Client: The target is the bacterial ribonuclease VapC: MAAQRRSGFGGQVSSYVPDTNVWLALTVAVHGKHLACRDWIQSIGDTDSIAFCRATRQSLLRLLTTAAVLKPYDLPPLSNEQAWATYDLFTSDSRISLAEEPAEIDQDWRIRSSRPDPSPKLWMDSYLAAFAKATAATFVTTDQAFRQWADLEVAIID
The starting minibinder is: MSLKKKRFRLGAMSYQGNGLFMLELLLAIIRKNGKEGLEERKEEVEEAIEKVREEVKDNEEARKELEEIIEEYRELVEEIESQ

Predicted starting complex, target first:
């Protein structure tokens, strides 16, 4: 029964949600994780999906236009128009698209993020964890901290 | 089957110190804006191609990437003008 459903239905497609650092590493040739992220995205099947969400798209656009982010790579920041063009180059790959936010992820996000200490980086990390969980996607990251989320399918790119 | 043409090309799509990535960005902007984009940017693209040609003249791999971008540009122009 399950095998027939998989073979006769589109349920065998794997879905991936990369965090912003994966997108940044793919963009910047001299990024320390560039080659590892490139190898990862080339290993993904033609029928699988790789998603931006609005949060990671916005974050990538902001990072690419921030001089301090590109300064360690000896590169000037992109213009806003050029950052959009970078996103358009990514989505020209038929596997890559924008996924809409699933309904009712706020409770899961609040649970993952509501810590007793200030943790500014946790806001995005916990949002993306909730997004990946709600969409049944593998979360793809260079950050070992995502191992903390036992209920999440995570691919760590070293 | 046709999905192979739609995989992004990591060589020229990677931001680095030469102008290859910036050329790809110009082509993406033209593609997004169609005929008007081509009219506004054609001179800029052609000037950038010559600038990058000089930048990469001593790097065989980069010259190959430039020729692929030039072919992409020709195809884009034909596509836009056939509409």
């Amino acid at each position: 029964m399950a095998a027939q459903r998989r073979s006769g239905f589109g349920g065998q497609v794997s879905s991936y949600v990369p965090d912003t650092n994966v997108w940044l590493a793919l963009t910047v040739a001299v990024h320390g994780k560039h080659l590892a992220c490139r190898d990862w995205i080339q290993s993904i099947g033609d029928t699988d999906s790789i998603a931006f969400c609005r949060a990671t798209r916005q974050s990538l656009l902001r990072l690419l236009t921030t001089a301090a982010v590109l300064k360690p790579y000896d590169l000037p920041p992109l213009s806003n128009e050029q950052a959009w063009a970078t996103y358009d180059l990514f989505t020209s790959d038929s596997r890559i698209s924008l996924a809409e936010e699933p309904a009712e992820i706020d409770q899961d996000w609040r649970i993952r993020s509501s810590r007793p200490d200030p943790s500014p980086k946790l806001w995005m990390d916990s949002y993306l964890a909730a997004f990946a969980k709600a969409t049944a996607a593998t979360f793809v990251t260079t950050d070992q901290a995502f191992r903390q989320w036992a209920d999440l399918e995570v691919a760590i790119i070293d | 089957m046709s999905l192979k043409k739609k995989r992004f090309r990591l060589g020229a799509m990677s931001y680095q110190g030469n102008g290859l990535f910036m050329l790809e960005l110009l082509l993406a902007i033209i593609r997004k804006n169609g005929k008007e984009g081509l009219e506004e940017r054609k001179e800029e693209v052609e000037e950038a191609i010559e600038k990058v040609r000089e930048e990469v003249k001593d790097n065989e791999e980069a010259r190959k990437e430039l020729e692929e971008i030039i072919e992409e540009y020709r195809e884009l122009v034909e596509e836009i003008e056939s509409q």

Consultant: Every structure and binding outcome here is computed, not measured.

Client: What happens with lysine in place of the binder's Met13?

Consultant: Computed binding stays about level. This loop methionine rests against the target's Leu89, while lysine finds no lasting partner, so that contact seems dispensable. The starting design remains the template, the best so far, on which new swaps are made.

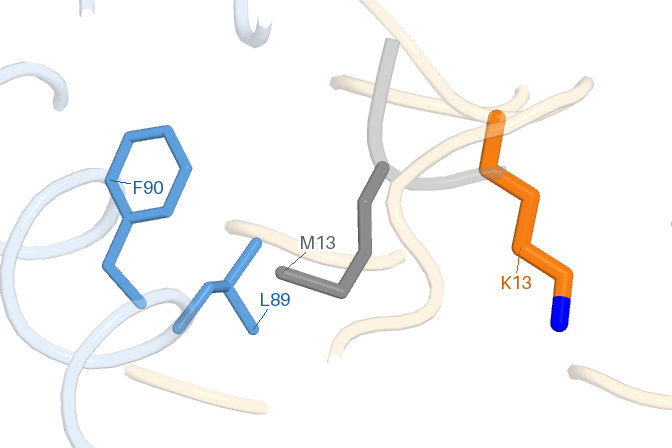
Lysine in place of Met13 near the target's Leu89 and Phe90, with the old side chain gray, the new orange and target residues blue. Only one of the repeated predictions is pictured each time, with dashes for its possible hydrogen bonds; a bond that most other predictions lack is treated as absent in the text.

Client: And asparagine in place of Ser14, next along the loop?

Consultant: Computed binding goes up, and this becomes the template. Serine lies against the target's Ala29; asparagine only grazes it and Thr27. The binder's Phe8 and Met13 gain contacts with the target's Asp93 and Phe90, respectively, but others vanish, leaving the cause unclear.

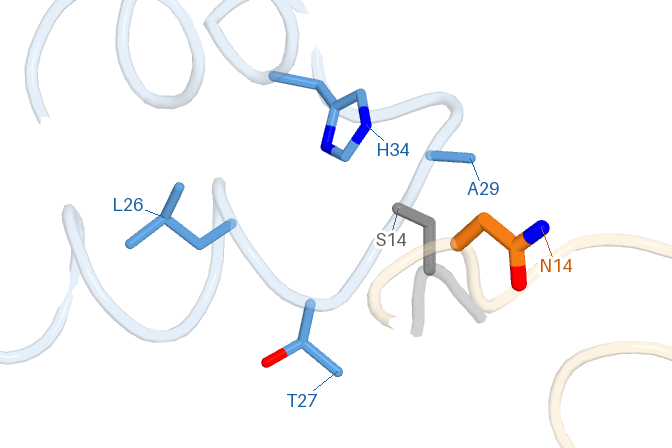
Asparagine in place of Ser14, with the target's Thr27, Ala29 and His34.

Client: What about tyrosine in place of the loop's Arg7?

Consultant: Computed binding goes down sharply. Arginine forms a salt bridge with the target's Asp46 and a hydrogen bond to its Ile44 backbone. Tyrosine instead meets the target's Arg38, Ile41, Phe90 and Asp93, and the binder shifts. Losing the charged anchor may be the cost.

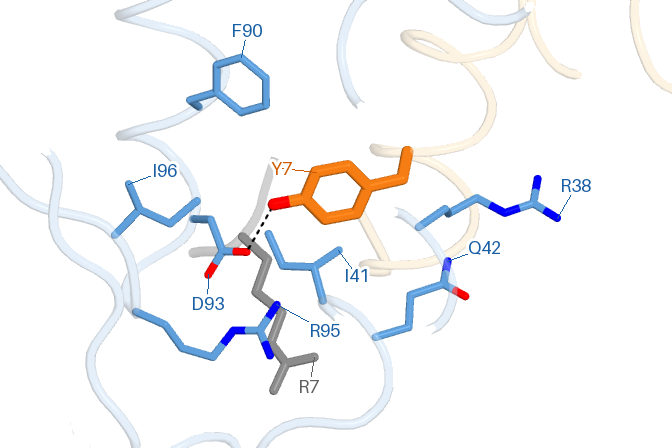
Tyrosine in place of Arg7, poses overlaid, with the target's Arg38, Ile41, Phe90 and Asp93.

Client: Proline in place of Tyr15?

Consultant: Computed binding hardly moves, so tyrosine stays. Its backbone hydrogen-bonds to the target's Thr27 and Ala29, and it nestles against Leu75 and Leu78. Proline, which has no backbone NH to donate, sits against the target's Val30, Asp74 and Leu75. The binder's Met13 takes over backbone bonding to Thr27, which may compensate.

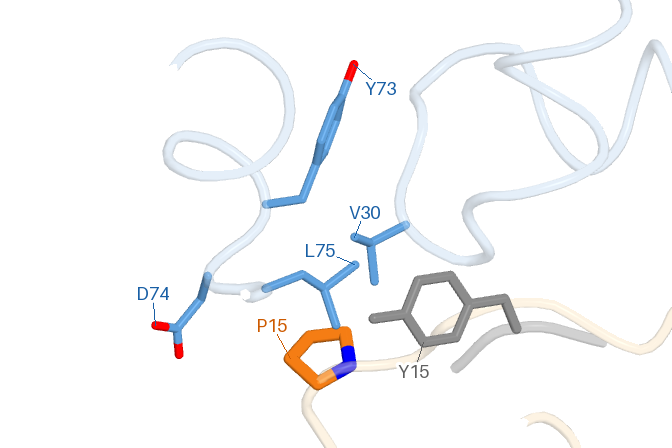
Proline in place of Tyr15, poses overlaid, with the target's Val30, Asp74 and Leu75.

Client: In the binder's first helix, how does phenylalanine in place of Leu25 fare?

Consultant: It sends computed binding far down. Leucine fits among the target's Leu78, Gln82, Ala85 and Thr86; with phenylalanine, no reliable complex is predicted. The ring is probably too bulky for this spot.

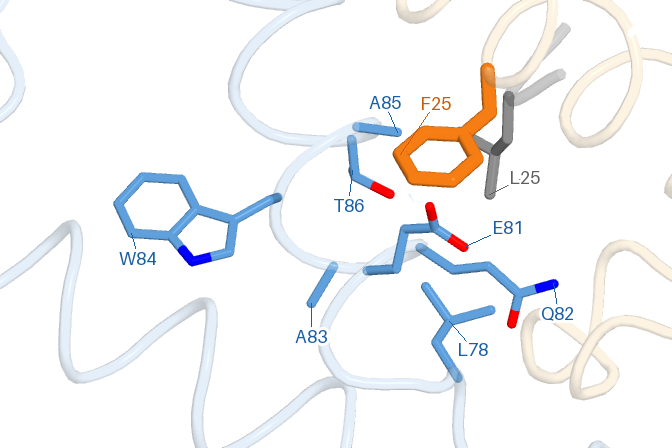
Phenylalanine in place of Leu25, laid onto the earlier pose, with the target's Leu78, Gln82, Ala85 and Thr86.

Client: Suppose we combine tyrosine in place of Lys6, glutamine in place of Arg7, histidine in place of Met13 and isoleucine in place of Leu25?

Consultant: Computed binding goes down steeply, and the binder's placement becomes uncertain. Lys6 only skims the target, but Arg7 supplies the Asp46 salt bridge, Met13 covers the target's Leu89 and Phe90, and Leu25 lies between the helices. No single swap can be blamed.

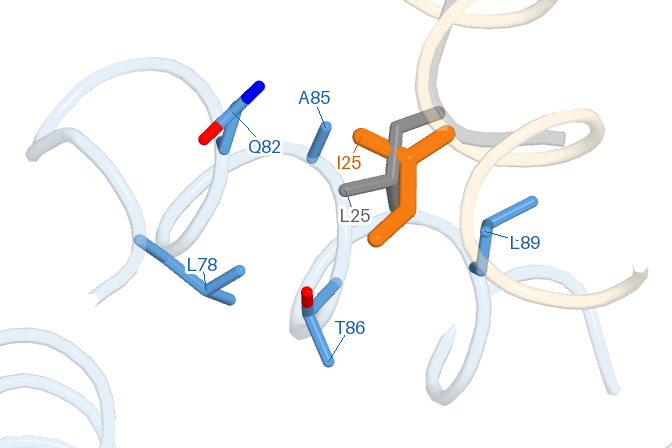
Isoleucine in place of Leu25, with the target's Leu78, Gln82, Ala85 and Thr86.

Client: And in the helices, methionine in place of Phe21, aspartate in place of Glu24, valine in place of Ile29 and phenylalanine in place of Arg41?

Consultant: There is a large drop in computed binding, with no dependable docked structure. In the template, Phe21 touches the target's Thr27, Leu78 and Thr86, Glu24 brushes its Leu89, Ile29 meets its Glu81 and Ala85, and Arg41 pairs with that glutamate. Which loss matters is unresolved.

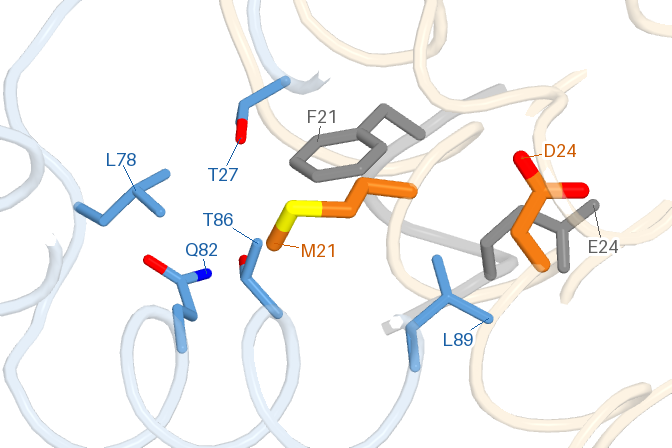
Methionine in place of Phe21 and aspartate in place of Glu24, with the target's Thr27, Leu78, Thr86 and Leu89.

Client: What about methionine in place of Leu10, proline in place of Tyr15, tyrosine in place of Phe21 and valine in place of Leu25?

Consultant: Computed binding goes up, and all four enter the template. The binder repositions. Met10 reaches the target's Arg38 and Ile41 as well as leucine's partner, Gln42. Pro15 again finds the target's Val30, Asp74 and Leu75, Tyr21 moves to its Leu89, and Val25 keeps only Gln82. Proline alone made little difference, so the credit stays with the group.

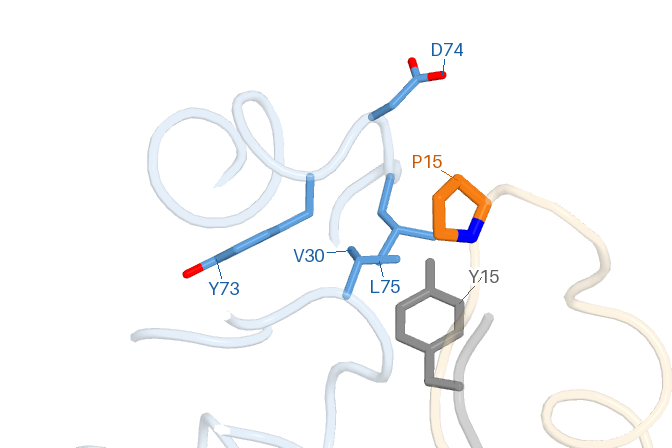
Proline in place of Tyr15, poses overlaid, with the target's Val30, Asp74 and Leu75.

Client: Then phenylalanine in place of the new Met10?

Consultant: Computed binding is essentially unchanged, and methionine stays. Phenylalanine keeps no stable hold on the target's Arg38, Ile41 or Gln42, suggesting that methionine's contacts there are not crucial.

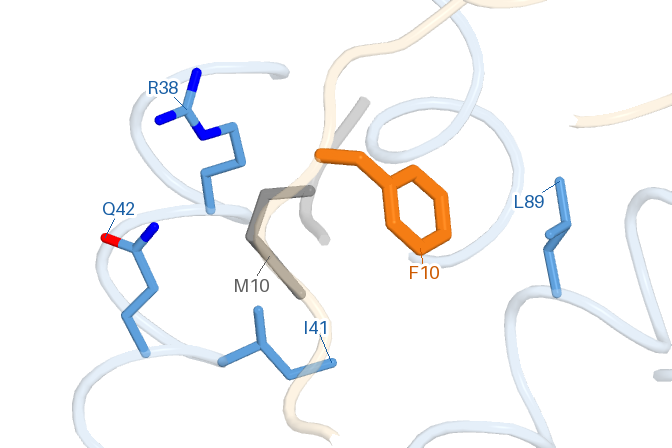
Phenylalanine in place of Met10, with the target's Arg38, Ile41 and Gln42.

Client: Arginine in place of Lys32, in the first helix?

Consultant: That leaves computed binding about where it is. Lysine only just reaches the target's Asp88, whereas arginine forms a salt bridge. Water competes for exposed charges, which may limit the benefit. The template keeps lysine.

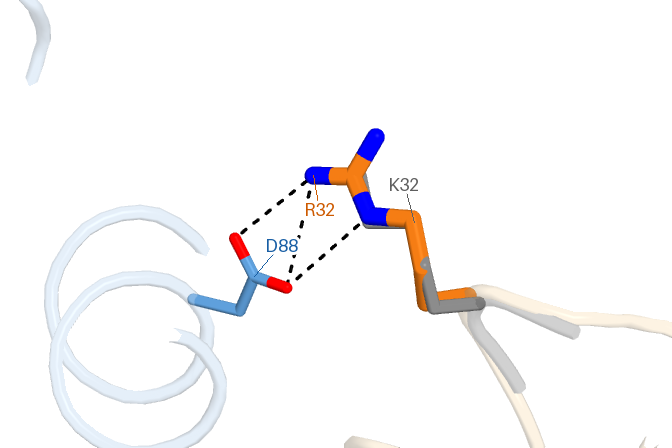
Arginine in place of Lys32, with the target's Asp88.

Client: Tyrosine in place of Ile29, on the same helix?

Consultant: Computed binding goes down a long way. Isoleucine sits against the target's Glu81 and Ala85, and tyrosine yields no trustworthy arrangement. As at position 25, an aromatic ring may hold the helices apart.

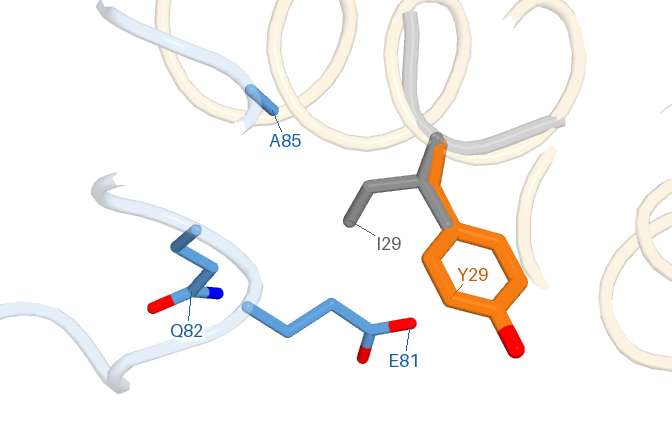
Tyrosine in place of Ile29, laid onto the earlier pose, with the target's Glu81, Gln82 and Ala85.

Client: What does alanine in place of Val25 do?

Consultant: It brings computed binding down. Valine presses against the target's Gln82, while alanine merely grazes its Ala85 and Leu89. Together with the phenylalanine result, this suggests a need for a medium-sized nonpolar side chain.

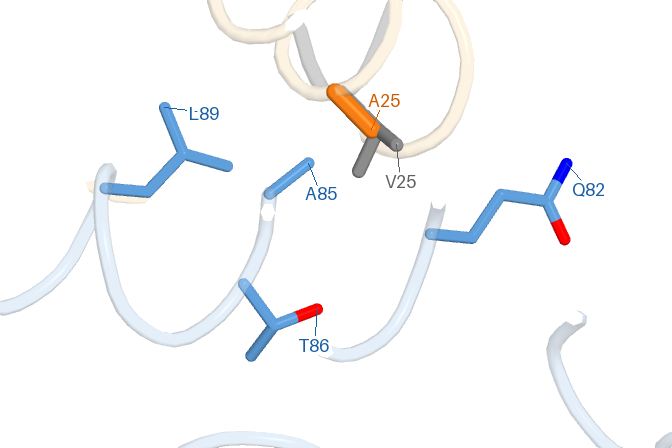
Alanine in place of Val25, with the target's Gln82, Ala85 and Leu89.

Client: How about arginine in place of Met13, aspartate in place of Glu24, glycine in place of Ala28 and alanine in place of Ile29?

Consultant: Computed binding goes far down, with no convincing fit. In this template, Met13 has moved into Tyr15's old role, bonding to the backbone of the target's Thr27 and Ala29 and lying against its Leu75 and Leu78. A charge may be unwelcome there now, despite the earlier lysine result. The other swaps trim side chains facing the target's Glu81, Ala85 and Leu89, and glycine tends to loosen helices, so the causes cannot be separated.

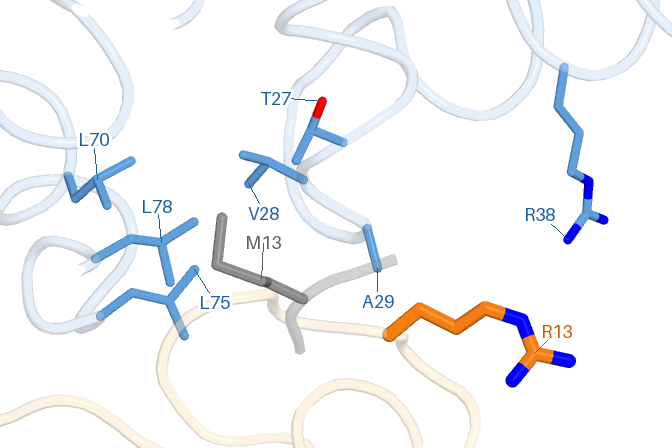
Arginine in place of Met13, laid onto the earlier pose, with the target's Thr27, Ala29, Leu75 and Leu78.

Client: Tryptophan in place of the loop's Ala12?

Consultant: Down goes computed binding. Alanine tucks against the target's Thr27, Val28 and Ala29; tryptophan keeps Ala29 but reaches toward His34 and Arg38. The large ring seems to sacrifice a close fit.

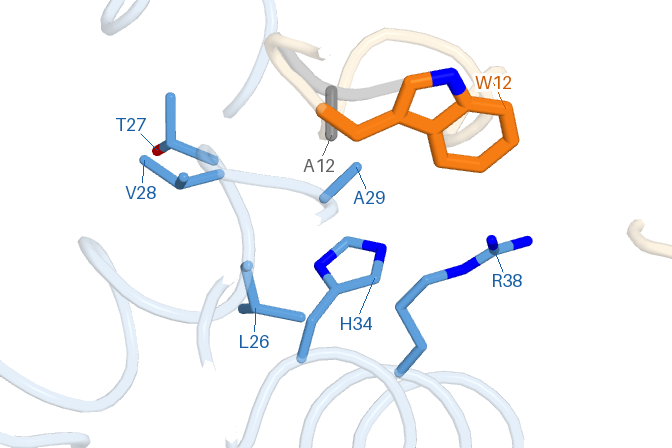
Tryptophan in place of Ala12, with the target's Thr27, Val28, Ala29, His34 and Arg38.

Client: In the binder's second helix, histidine in place of Arg41?

Consultant: Computed binding holds about steady. Arginine's salt bridge to the target's Glu81 disappears and histidine finds no regular partner, so the pair appears optional. Arginine is retained.

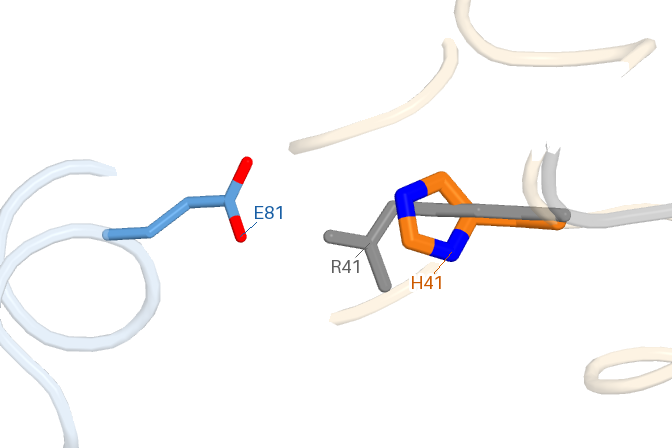
Histidine in place of Arg41, with the target's Glu81.

Client: And histidine in place of Pro15?

Consultant: With that swap, computed binding goes down markedly. Proline fits against the target's Val30, Asp74 and Leu75, whereas histidine only brushes Tyr73, Asp74 and Leu75. Size alone is an unlikely explanation, since tyrosine served earlier. Histidine may offer neither proline's rigidity nor tyrosine's packing.

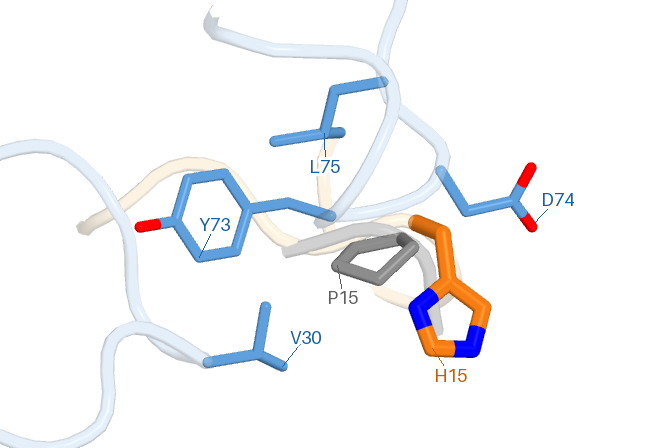
Histidine in place of Pro15, with the target's Val30, Tyr73, Asp74 and Leu75.

Client: What about alanine in place of Lys6?

Consultant: Computed binding goes up, making this the template. Lysine's backbone hydrogen-bonds to the target's Ser94, while alanine lightly touches its Gln42, Ile44, Asp46 and Arg95. The binder's Phe8 gains contact with the target's Ile41 and a hydrogen bond to Gln42, so the benefit may come from the loop resettling.

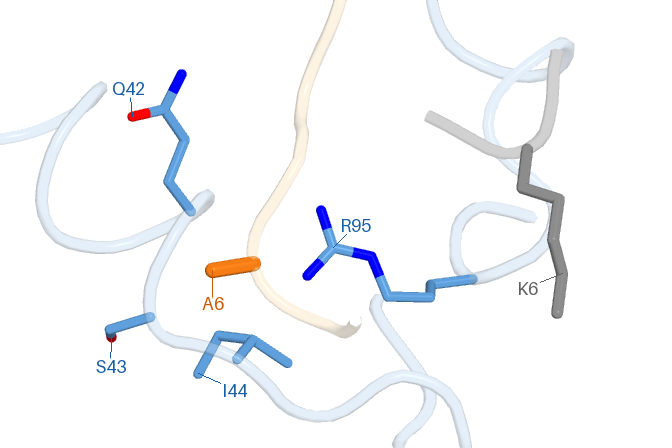
Alanine in place of Lys6, poses overlaid, with the target's Gln42, Ile44 and Arg95.

Client: Which design is best overall?

Consultant: That one, with computed binding far above the start and a confidently predicted interface. It carries Ala6, Met10, Asn14, Pro15, Tyr21 and Val25: MSLKKARFRMGAMNPQGNGLYMLEVLLAIIRKNGKEGLEERKEEVEEAIEKVREEVKDNEEARKELEEIIEEYRELVEEIESQ

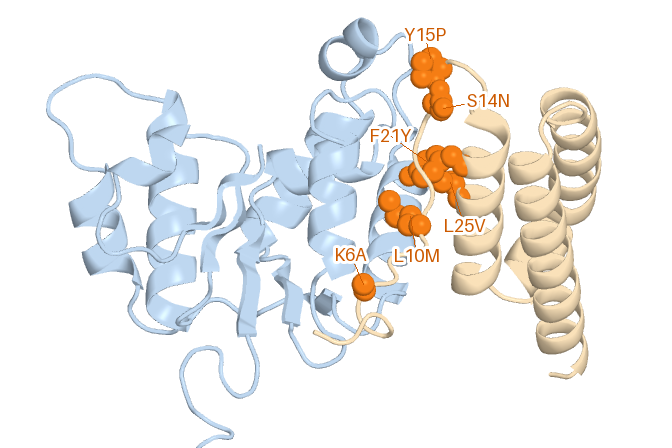
The final complex, with the target pale blue, the binder pale orange and changed side chains as orange spheres.

Client: So what does this target want from a binder?

Consultant: The predictions favor a close-fitting loop beside a helix with compact nonpolar side chains. In the binder's loop, that means small Ala12 against the target's residues 27 to 29, Met13 pairing with that backbone and reaching its leucine patch, and Pro15 by its Val30 and Leu75. Alanine at 6 and asparagine at 14 help, perhaps indirectly. Phe8, never swapped, sits among the target's Leu26, Ile41, Phe90 and Ile96.

On the binder's helix, they favor medium-sized Val25 and Ile29 facing the target's Glu81, Gln82 and Ala85, with Met22 and Ala28 alongside and Tyr21 hydrogen-bonding to the target's Thr86. Salt bridges from binder positions 32 and 41 appear to add little, though arginine at 7 seems worth keeping. The predictions argue against aromatic rings at 25 and 29, alanine at 25, tyrosine at 7, tryptophan at 12 and histidine at 15.